# Side-chain changes in a nanobody designed against a pyridoxamine 5'-phosphate oxidase family protein

Target, a pyridoxamine 5'-phosphate oxidase family protein from Lactobacillus intestinalis: MRKEIPVLTDDLIKEKFLDIIVASFQTMIFATIDDNNHGHSNAADIELRDGEKLVFSTIVNGAFYNRLKKHPYISITGLKGDKTMNSLAFTVNGKVKEVDSSYLNKIYETHPEMKDIDATDPDSSKDTLRPFAIEPIDGQVYY

Starting nanobody, numbered sequentially along the chain: QVQLQESGGGLVQPGGSLRLSCAASGTGASLFFMGWYRQAPGKERELVASIFIDDSTEYAESVEGRFTISRDNVKNTLYLQMNSLKPEDTAMYYCRDIIFDSWGQGTQVTVSS

Folding the sequences together gives this model.
């Protein structure tokens, strides 16, 4: 790891960093904790940006959903690069909160492919998904 | 998708100077992590200089002290100021957006007496 650059302390850098998270990454790794303070990780997509918040959705009443409701702090990491080149790691740590269903409508407007996924995945639909917003606390890029 | 267009190349005598420009456009263009690369005939493309959003820079050892990378966030443009040019600097120079892995078409720099 050659450099670790904080990206959420300067307003201009933060603005561009949050845009890059949404525009450049599709799937990121989300880290949460359970009731025993054990870590869990899973993959999910950051779907859109609302001000300084990053918005995603997950299936209601699943293990990930329940961990978010009980332990509302999250770390997300995205990786850029390939197996033969240096990688960039983008990390955001933040507080998460379930947000109202208007955000789910906005996710579907931004990502119309979600309708195709709903048609082929019996567990994916507007009825089963709940939107969450991450309010970033800190973040960095390693390169 | 990010589009990059280089300009400012040309023929120059040893010891001369050139300033390359790279205009960035398109959805997602941010100049967050940018680089100049070059490729001489018969050689691999190599990193010349890079600049990160916090203005930190890296330079190839062969150009350090002679070349300066910079960016103008208002014009959405990346620059490479090349001073004390040597025949060894002759190459096609490329601008790259490292985050989106987007490349320009290149601009030729020829240093010849």

All structures and binding effects below were computed, and none was measured.

## 1. Aspartate in place of Phe32

In the starting design, the initial baseline, CDR1 residue Phe32 packed against target Lys16, Phe17, Ile20, Phe90 and Val141. With aspartate installed, the nanobody was predicted to be an inferior binder. No reliable pose emerged. In this background, a small charged group probably could not replace the ring on a largely hydrophobic patch.

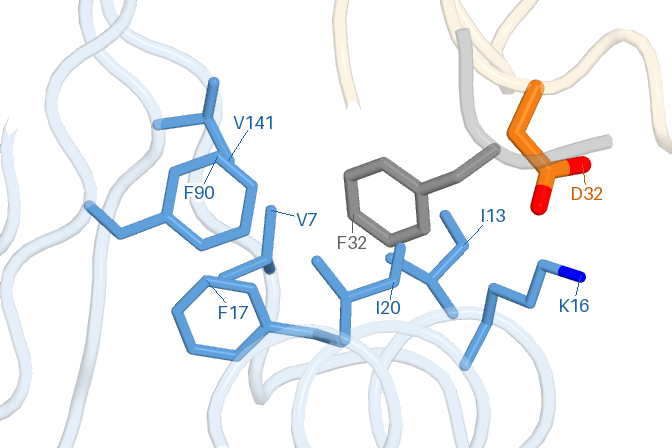
Aspartate in place of Phe32 near target Lys16, Phe17 and Ile20, with the old side chain gray, the new one orange and target residues blue. Here and below, any dashes link polar atoms that lie close in one sampled model; some don't hold up in repeat predictions, and the text doesn't count them.

## 2. Methionine in place of Phe32

This change replaced the same ring on the patch around target Phe17 and Ile20. Carrying methionine, the modelled complex appeared less stable than the baseline. The pose was again uncertain, suggesting that hydrophobicity alone could not substitute for the ring's shape here.

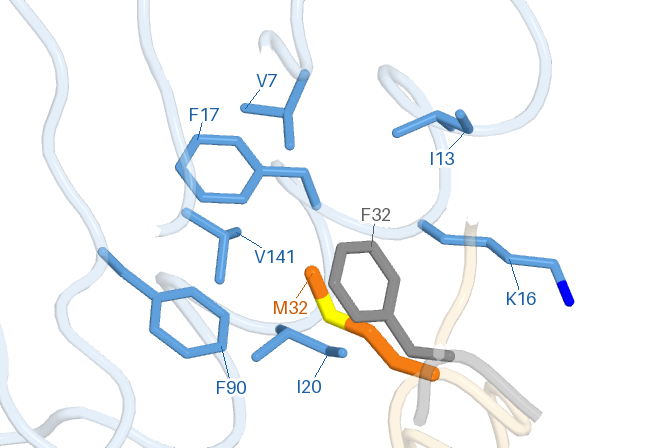
Methionine in place of Phe32, with target Phe17, Ile20, Phe90 and Val141.

## 3. Phenylalanine in place of Ile53

Ile53, in CDR2, lay against target Ile13 and Lys16. The phenylalanine variant was predicted to underperform the baseline in binding. It could not be placed with confidence, perhaps because the ring fitted this helical surface less well than a compact, branched side chain.

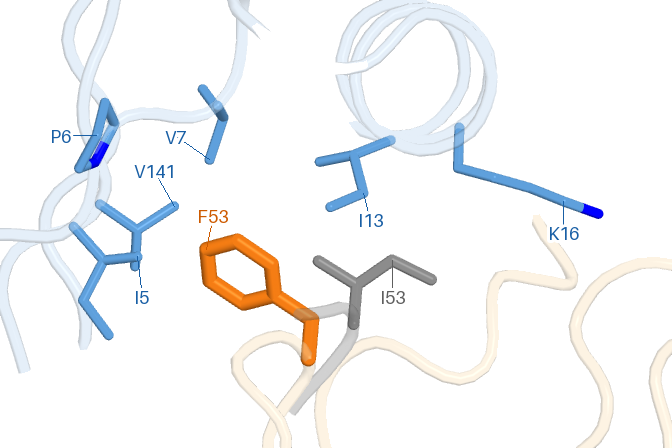
Phenylalanine in place of Ile53, with target Ile5, Ile13 and Lys16.

## 4. Asparagine in place of Thr57

Thr57, in CDR2, had no persistent target contact. With asparagine installed, the nanobody was predicted to be a roughly equivalent binder. Asn57 only grazed target Lys3, consistent with a peripheral position, and was not kept.

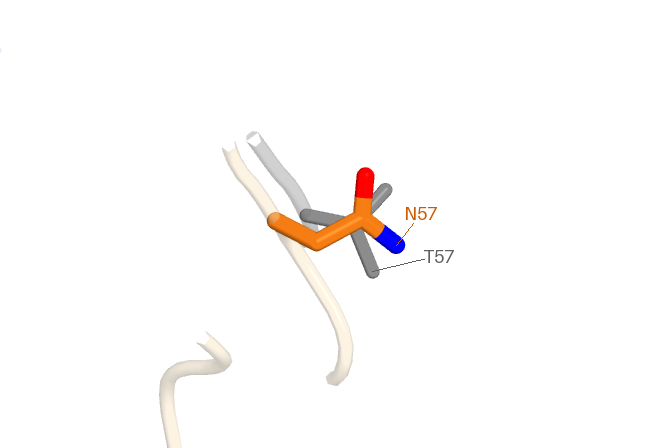
Asparagine in place of Thr57, with no target residue near enough to draw.

## 5. Lysine in place of Glu58

Glu58, in CDR2, made only glancing contact with target Lys3. Carrying lysine, the modelled complex appeared more stable, and this variant became the baseline.

Lys58 packed against target Tyr143, whose hydrogen bond with binder Ser56 gave way to one with binder Ser50. Binder Phe33 and Leu47 also gained contact with target Asn86. Lysine's long aliphatic stem suits an aromatic neighbour, and its charge may have complemented the carboxylate of Tyr143, the last residue of the modelled chain.

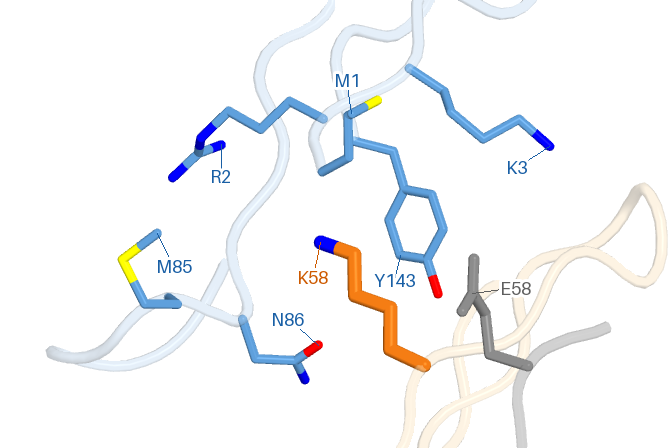
Lysine in place of Glu58, with target Lys3, Asn86 and Tyr143.

## 6. Glycine in place of Ser56

Ser56, in CDR2, now only brushed target Lys3, Ile5 and Tyr143. The glycine variant approximately matched the baseline in predicted binding and was not kept. Gly56 still grazed Tyr143, which hydrogen-bonded to binder Asp54 instead of Ser50. That exchange may have left little net difference.

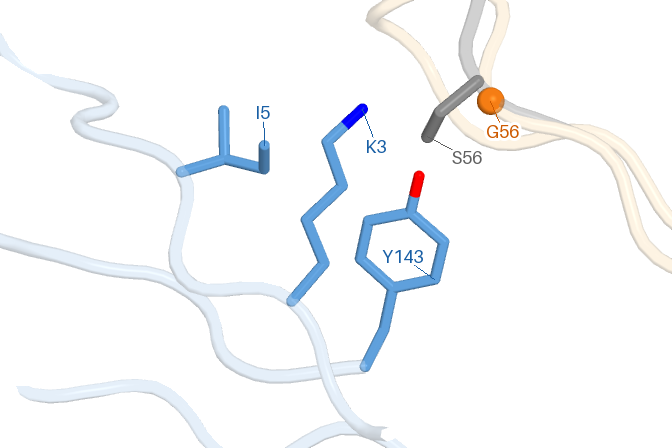
Glycine in place of Ser56, with target Lys3, Ile5 and Tyr143.

## 7. Aspartate in place of Ile53

In this baseline, binder Ile53 rested on target Ile13. With aspartate installed, the nanobody was predicted to be an inferior binder.

Asp53 packed against target Lys16 and formed a salt bridge with it, but no longer packed on Ile13. Binder Ser30 lost its backbone hydrogen bond to Lys16, and binder Ile99 lost its packing on target Ile20. The ion pair apparently did not repay these losses.

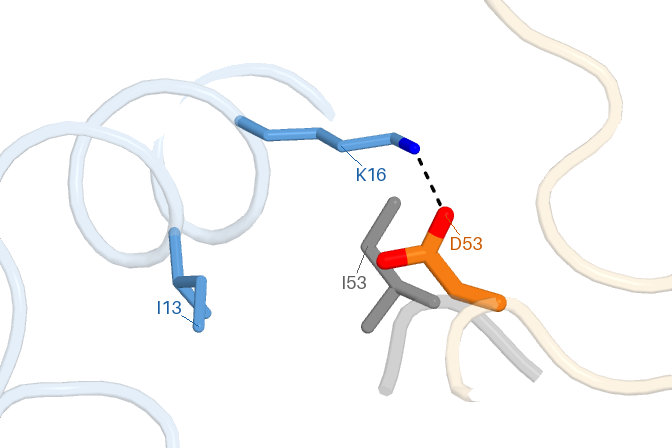
Aspartate in place of Ile53, with target Ile13 and Lys16.

## 8. Alanine in place of Ser30 and phenylalanine in place of Ser56

Ser30, in CDR1, made a backbone hydrogen bond to target Lys16, while binder Ser56 lightly touched target Lys3, Ile5 and Tyr143. Carrying both changes, the modelled complex appeared less stable than the baseline.

Ala30 preserved the backbone bond. Phe56 packed against Tyr143, but the hydrogen bond from binder Ser50 to that tyrosine disappeared. The ring may have disturbed this region, although the variant did not separate the two changes.

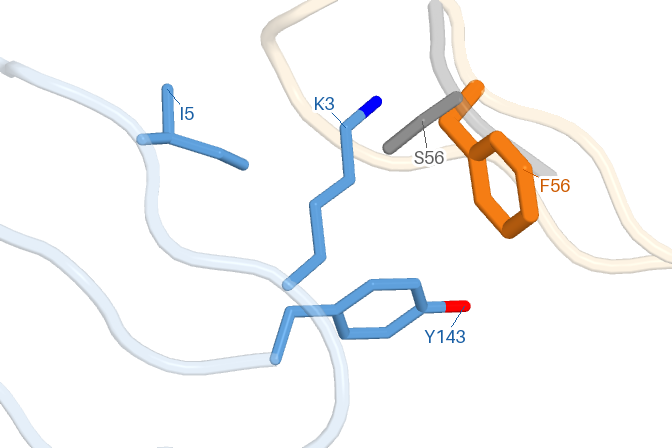
Phenylalanine in place of Ser56, with target Lys3, Ile5 and Tyr143.

## 9. Tyrosine in place of Phe32 and aspartate in place of Ile53

Binder Phe32 contacted target Lys16, Phe17 and Ile20, and binder Ile53 contacted target Ile13. The double variant was predicted to underperform the baseline by a wide margin. No dependable pose was obtained. Asp53 had already been unfavorable alone, and the added hydroxyl at position 32 may have compounded the mismatch with a hydrophobic surface.

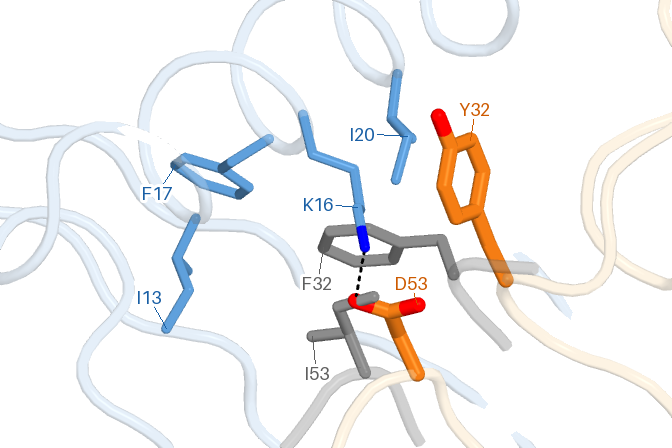
Tyrosine in place of Phe32 and aspartate in place of Ile53, with target Ile13, Lys16, Phe17 and Ile20.

## 10. Methionine in place of Thr57

Binder Thr57 now skimmed target Tyr143. With methionine installed, the nanobody was predicted to be a comparable binder, and the baseline stood. Met57 touched Tyr143 just as lightly, while binder framework residue Tyr37 gained contact with target Asp82. Position 57 again seemed to contribute little.

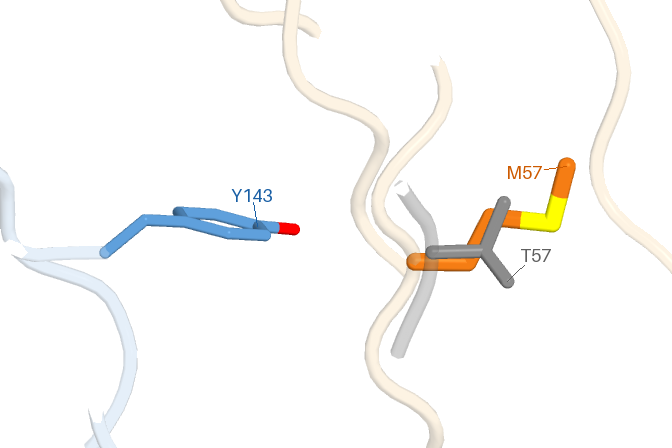
Methionine in place of Thr57, with target Tyr143.

## 11. Aspartate in place of Phe33 and leucine in place of Ser50

Phe33, in CDR1, packed against target Asn86, Leu88 and Tyr143, while Ser50, in CDR2, hydrogen-bonded to Asn86 and Tyr143. Carrying both changes, the modelled complex appeared far less stable than the baseline. Its pose was unresolved. Removing an aromatic surface and a hydrogen-bonding hydroxyl plausibly undermined this region, but their separate costs remained unknown.

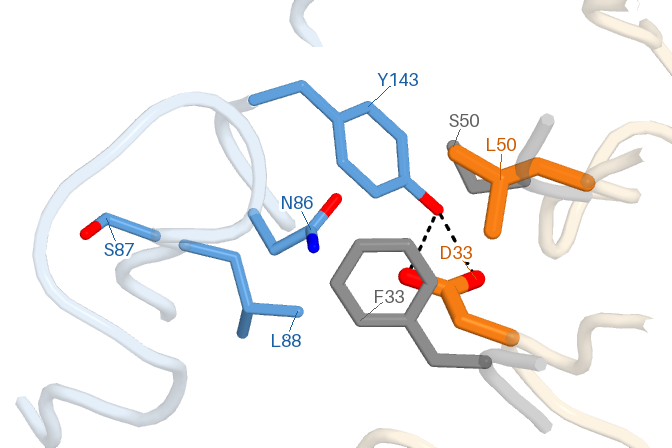
Aspartate in place of Phe33 and leucine in place of Ser50, with target Asn86, Leu88 and Tyr143.

## 12. Isoleucine in place of Phe52

Phe52, in CDR2, lay against target Ile5, Leu88, Val141 and Tyr143. The isoleucine variant outperformed the baseline in predicted binding and replaced it.

Ile52 kept these contacts except Val141. Binder Phe32 now reached target Leu88 and Val141, and binder Phe33 reached target Ser87. The smaller hydrophobic side chain probably let CDR1 settle closer to the target's strands.

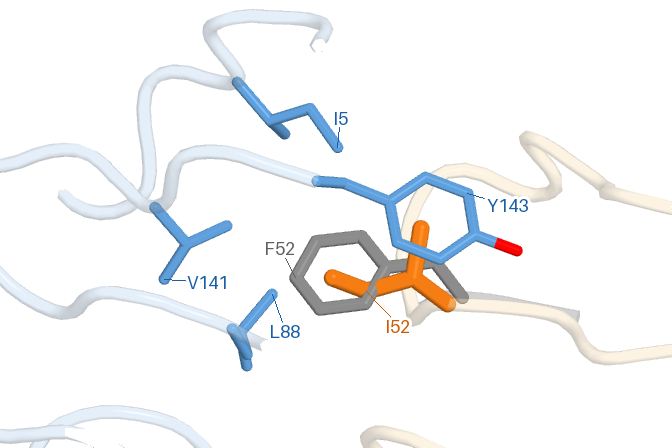
Isoleucine in place of Phe52, with target Ile5, Leu88, Val141 and Tyr143.

## 13. Tyrosine in place of Ile98

Ile98, in CDR3, made marginal contact with target Lys80, Gly81 and Asn86. With tyrosine installed, the nanobody was predicted to be an inferior binder. Tyr98 touched the same residues just as faintly, and binder Lys58 lost a backbone hydrogen bond to target Tyr143. The ring seemingly found no surface to pack on in this background, though the contacts did not explain the loss elsewhere.

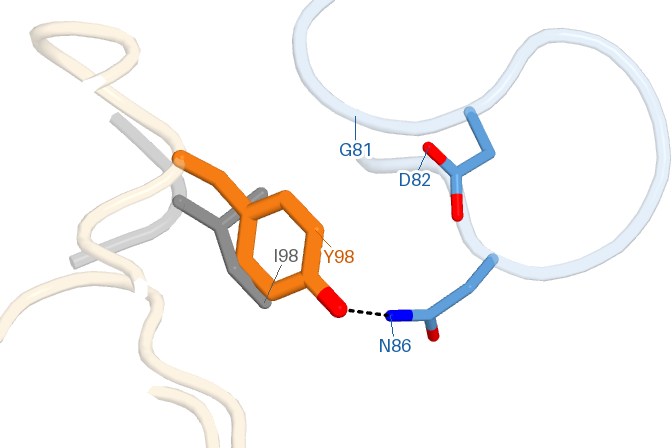
Tyrosine in place of Ile98, with target Gly81, Asp82 and Asn86.

## 14. Aspartate in place of Phe32 and tyrosine in place of Ile98

Binder Phe32 covered target Lys16, Phe17, Ile20, Leu88 and Val141, whereas binder Ile98 only brushed target Lys80, Gly81 and Asn86. Carrying both changes, the modelled complex appeared more stable, and this variant became the baseline.

Asp32 formed a salt bridge with Lys16, and Tyr98 packed on Leu88. Binder Phe33 left target Ser87 and Tyr143 for Ile20, Phe90 and Val141, while binder Asp54 lost a salt bridge with target Lys3.

Phe33 thus seemed to inherit the hydrophobic role of Phe32, freeing position 32 to pair with the lysine. Each change had been unfavorable alone, but Asp32 had been tested before Lys58 and Ile52 were present. Its benefit could therefore have depended on those residues, on Tyr98, or on both.

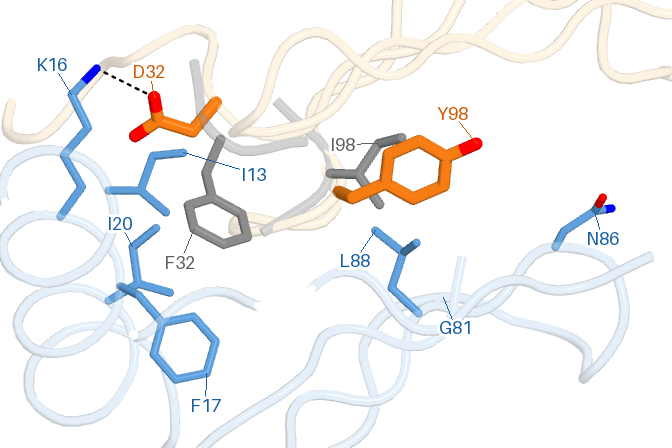
Aspartate in place of Phe32 and tyrosine in place of Ile98, with target Lys16, Ile20, Asn86 and Leu88.

## 15. Phenylalanine in place of Ser56

Binder Ser56 now packed against target Tyr143. The phenylalanine variant fell far below the baseline in predicted binding.

Phe56 packed on target Ile5 instead, and binder Asp54 lost its contact there. Binder Ile53 lost its packing on target Lys16, while binder Asp32 gained some. The bulky ring probably displaced CDR2, an interpretation also consistent with variant 8.

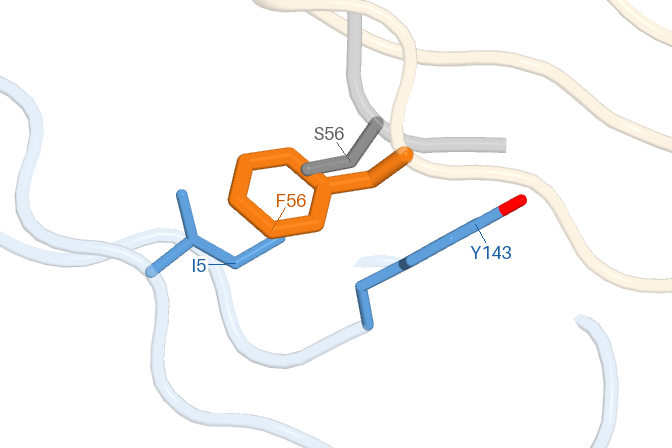
Phenylalanine in place of Ser56, with target Ile5 and Tyr143.

## 16. Alanine in place of Ser30

Binder Ser30 no longer had a persistent target contact. With alanine installed, the nanobody was predicted to be an essentially equivalent binder, and the change was not kept. Ala30 was equally disengaged, which suggested that Phe56 had caused the decline in variant 8, albeit on a different baseline.

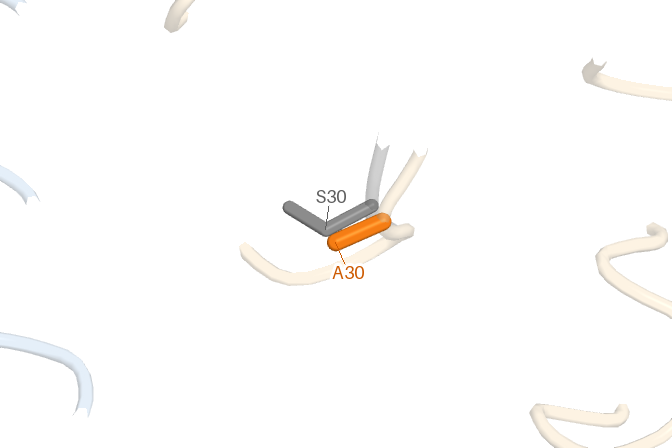
Alanine in place of Ser30, with no target residue near enough to draw.

## Final design and target preferences

Variant 14, carrying Asp32, Ile52, Lys58 and Tyr98, was the best overall. It was predicted to bind far better than the starting design, with moderate confidence in the modelled interface.

Final sequence: QVQLQESGGGLVQPGGSLRLSCAASGTGASLDFMGWYRQAPGKERELVASIIIDDSTKYAESVEGRFTISRDNVKNTLYLQMNSLKPEDTAMYYCRDYIFDSWGQGTQVTVSS

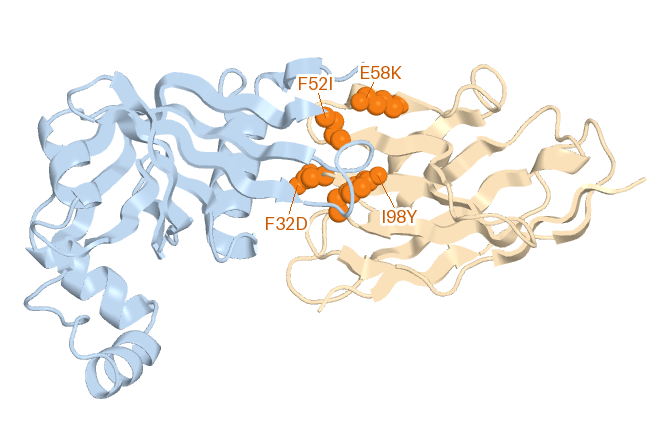
The final complex, with the target pale blue, the binder pale orange and side chains that differ from the start as orange spheres.

The predictions favored hydrophobic coverage of target Ile20, Leu88, Phe90 and Val141, supplied by the binder's aromatic Phe33 together with Tyr98 and Ile99. In CDR2, they favored branched aliphatic residues, with Ile52 against target Ile5, Leu88 and Tyr143, and Ile53 against target Ile13 and Lys16. Target Tyr143 was a second anchor, engaged by the binder's hydrogen-bonding Ser50, small Ser56 and long, basic Lys58.

Salt bridges joined binder Asp32 to target Lys16 and binder Arg96, which was never varied, to target Asp82. Aspartate at position 32 was favored only where Phe33 took over the hydrophobic patch. Binder positions 30 and 57 tolerated the changes tried.

The predictions argued against phenylalanine at binder positions 53 and 56, against replacing Phe33 and Ser50 together, and against gaining a salt bridge at the cost of hydrophobic packing that no neighbouring residue could restore.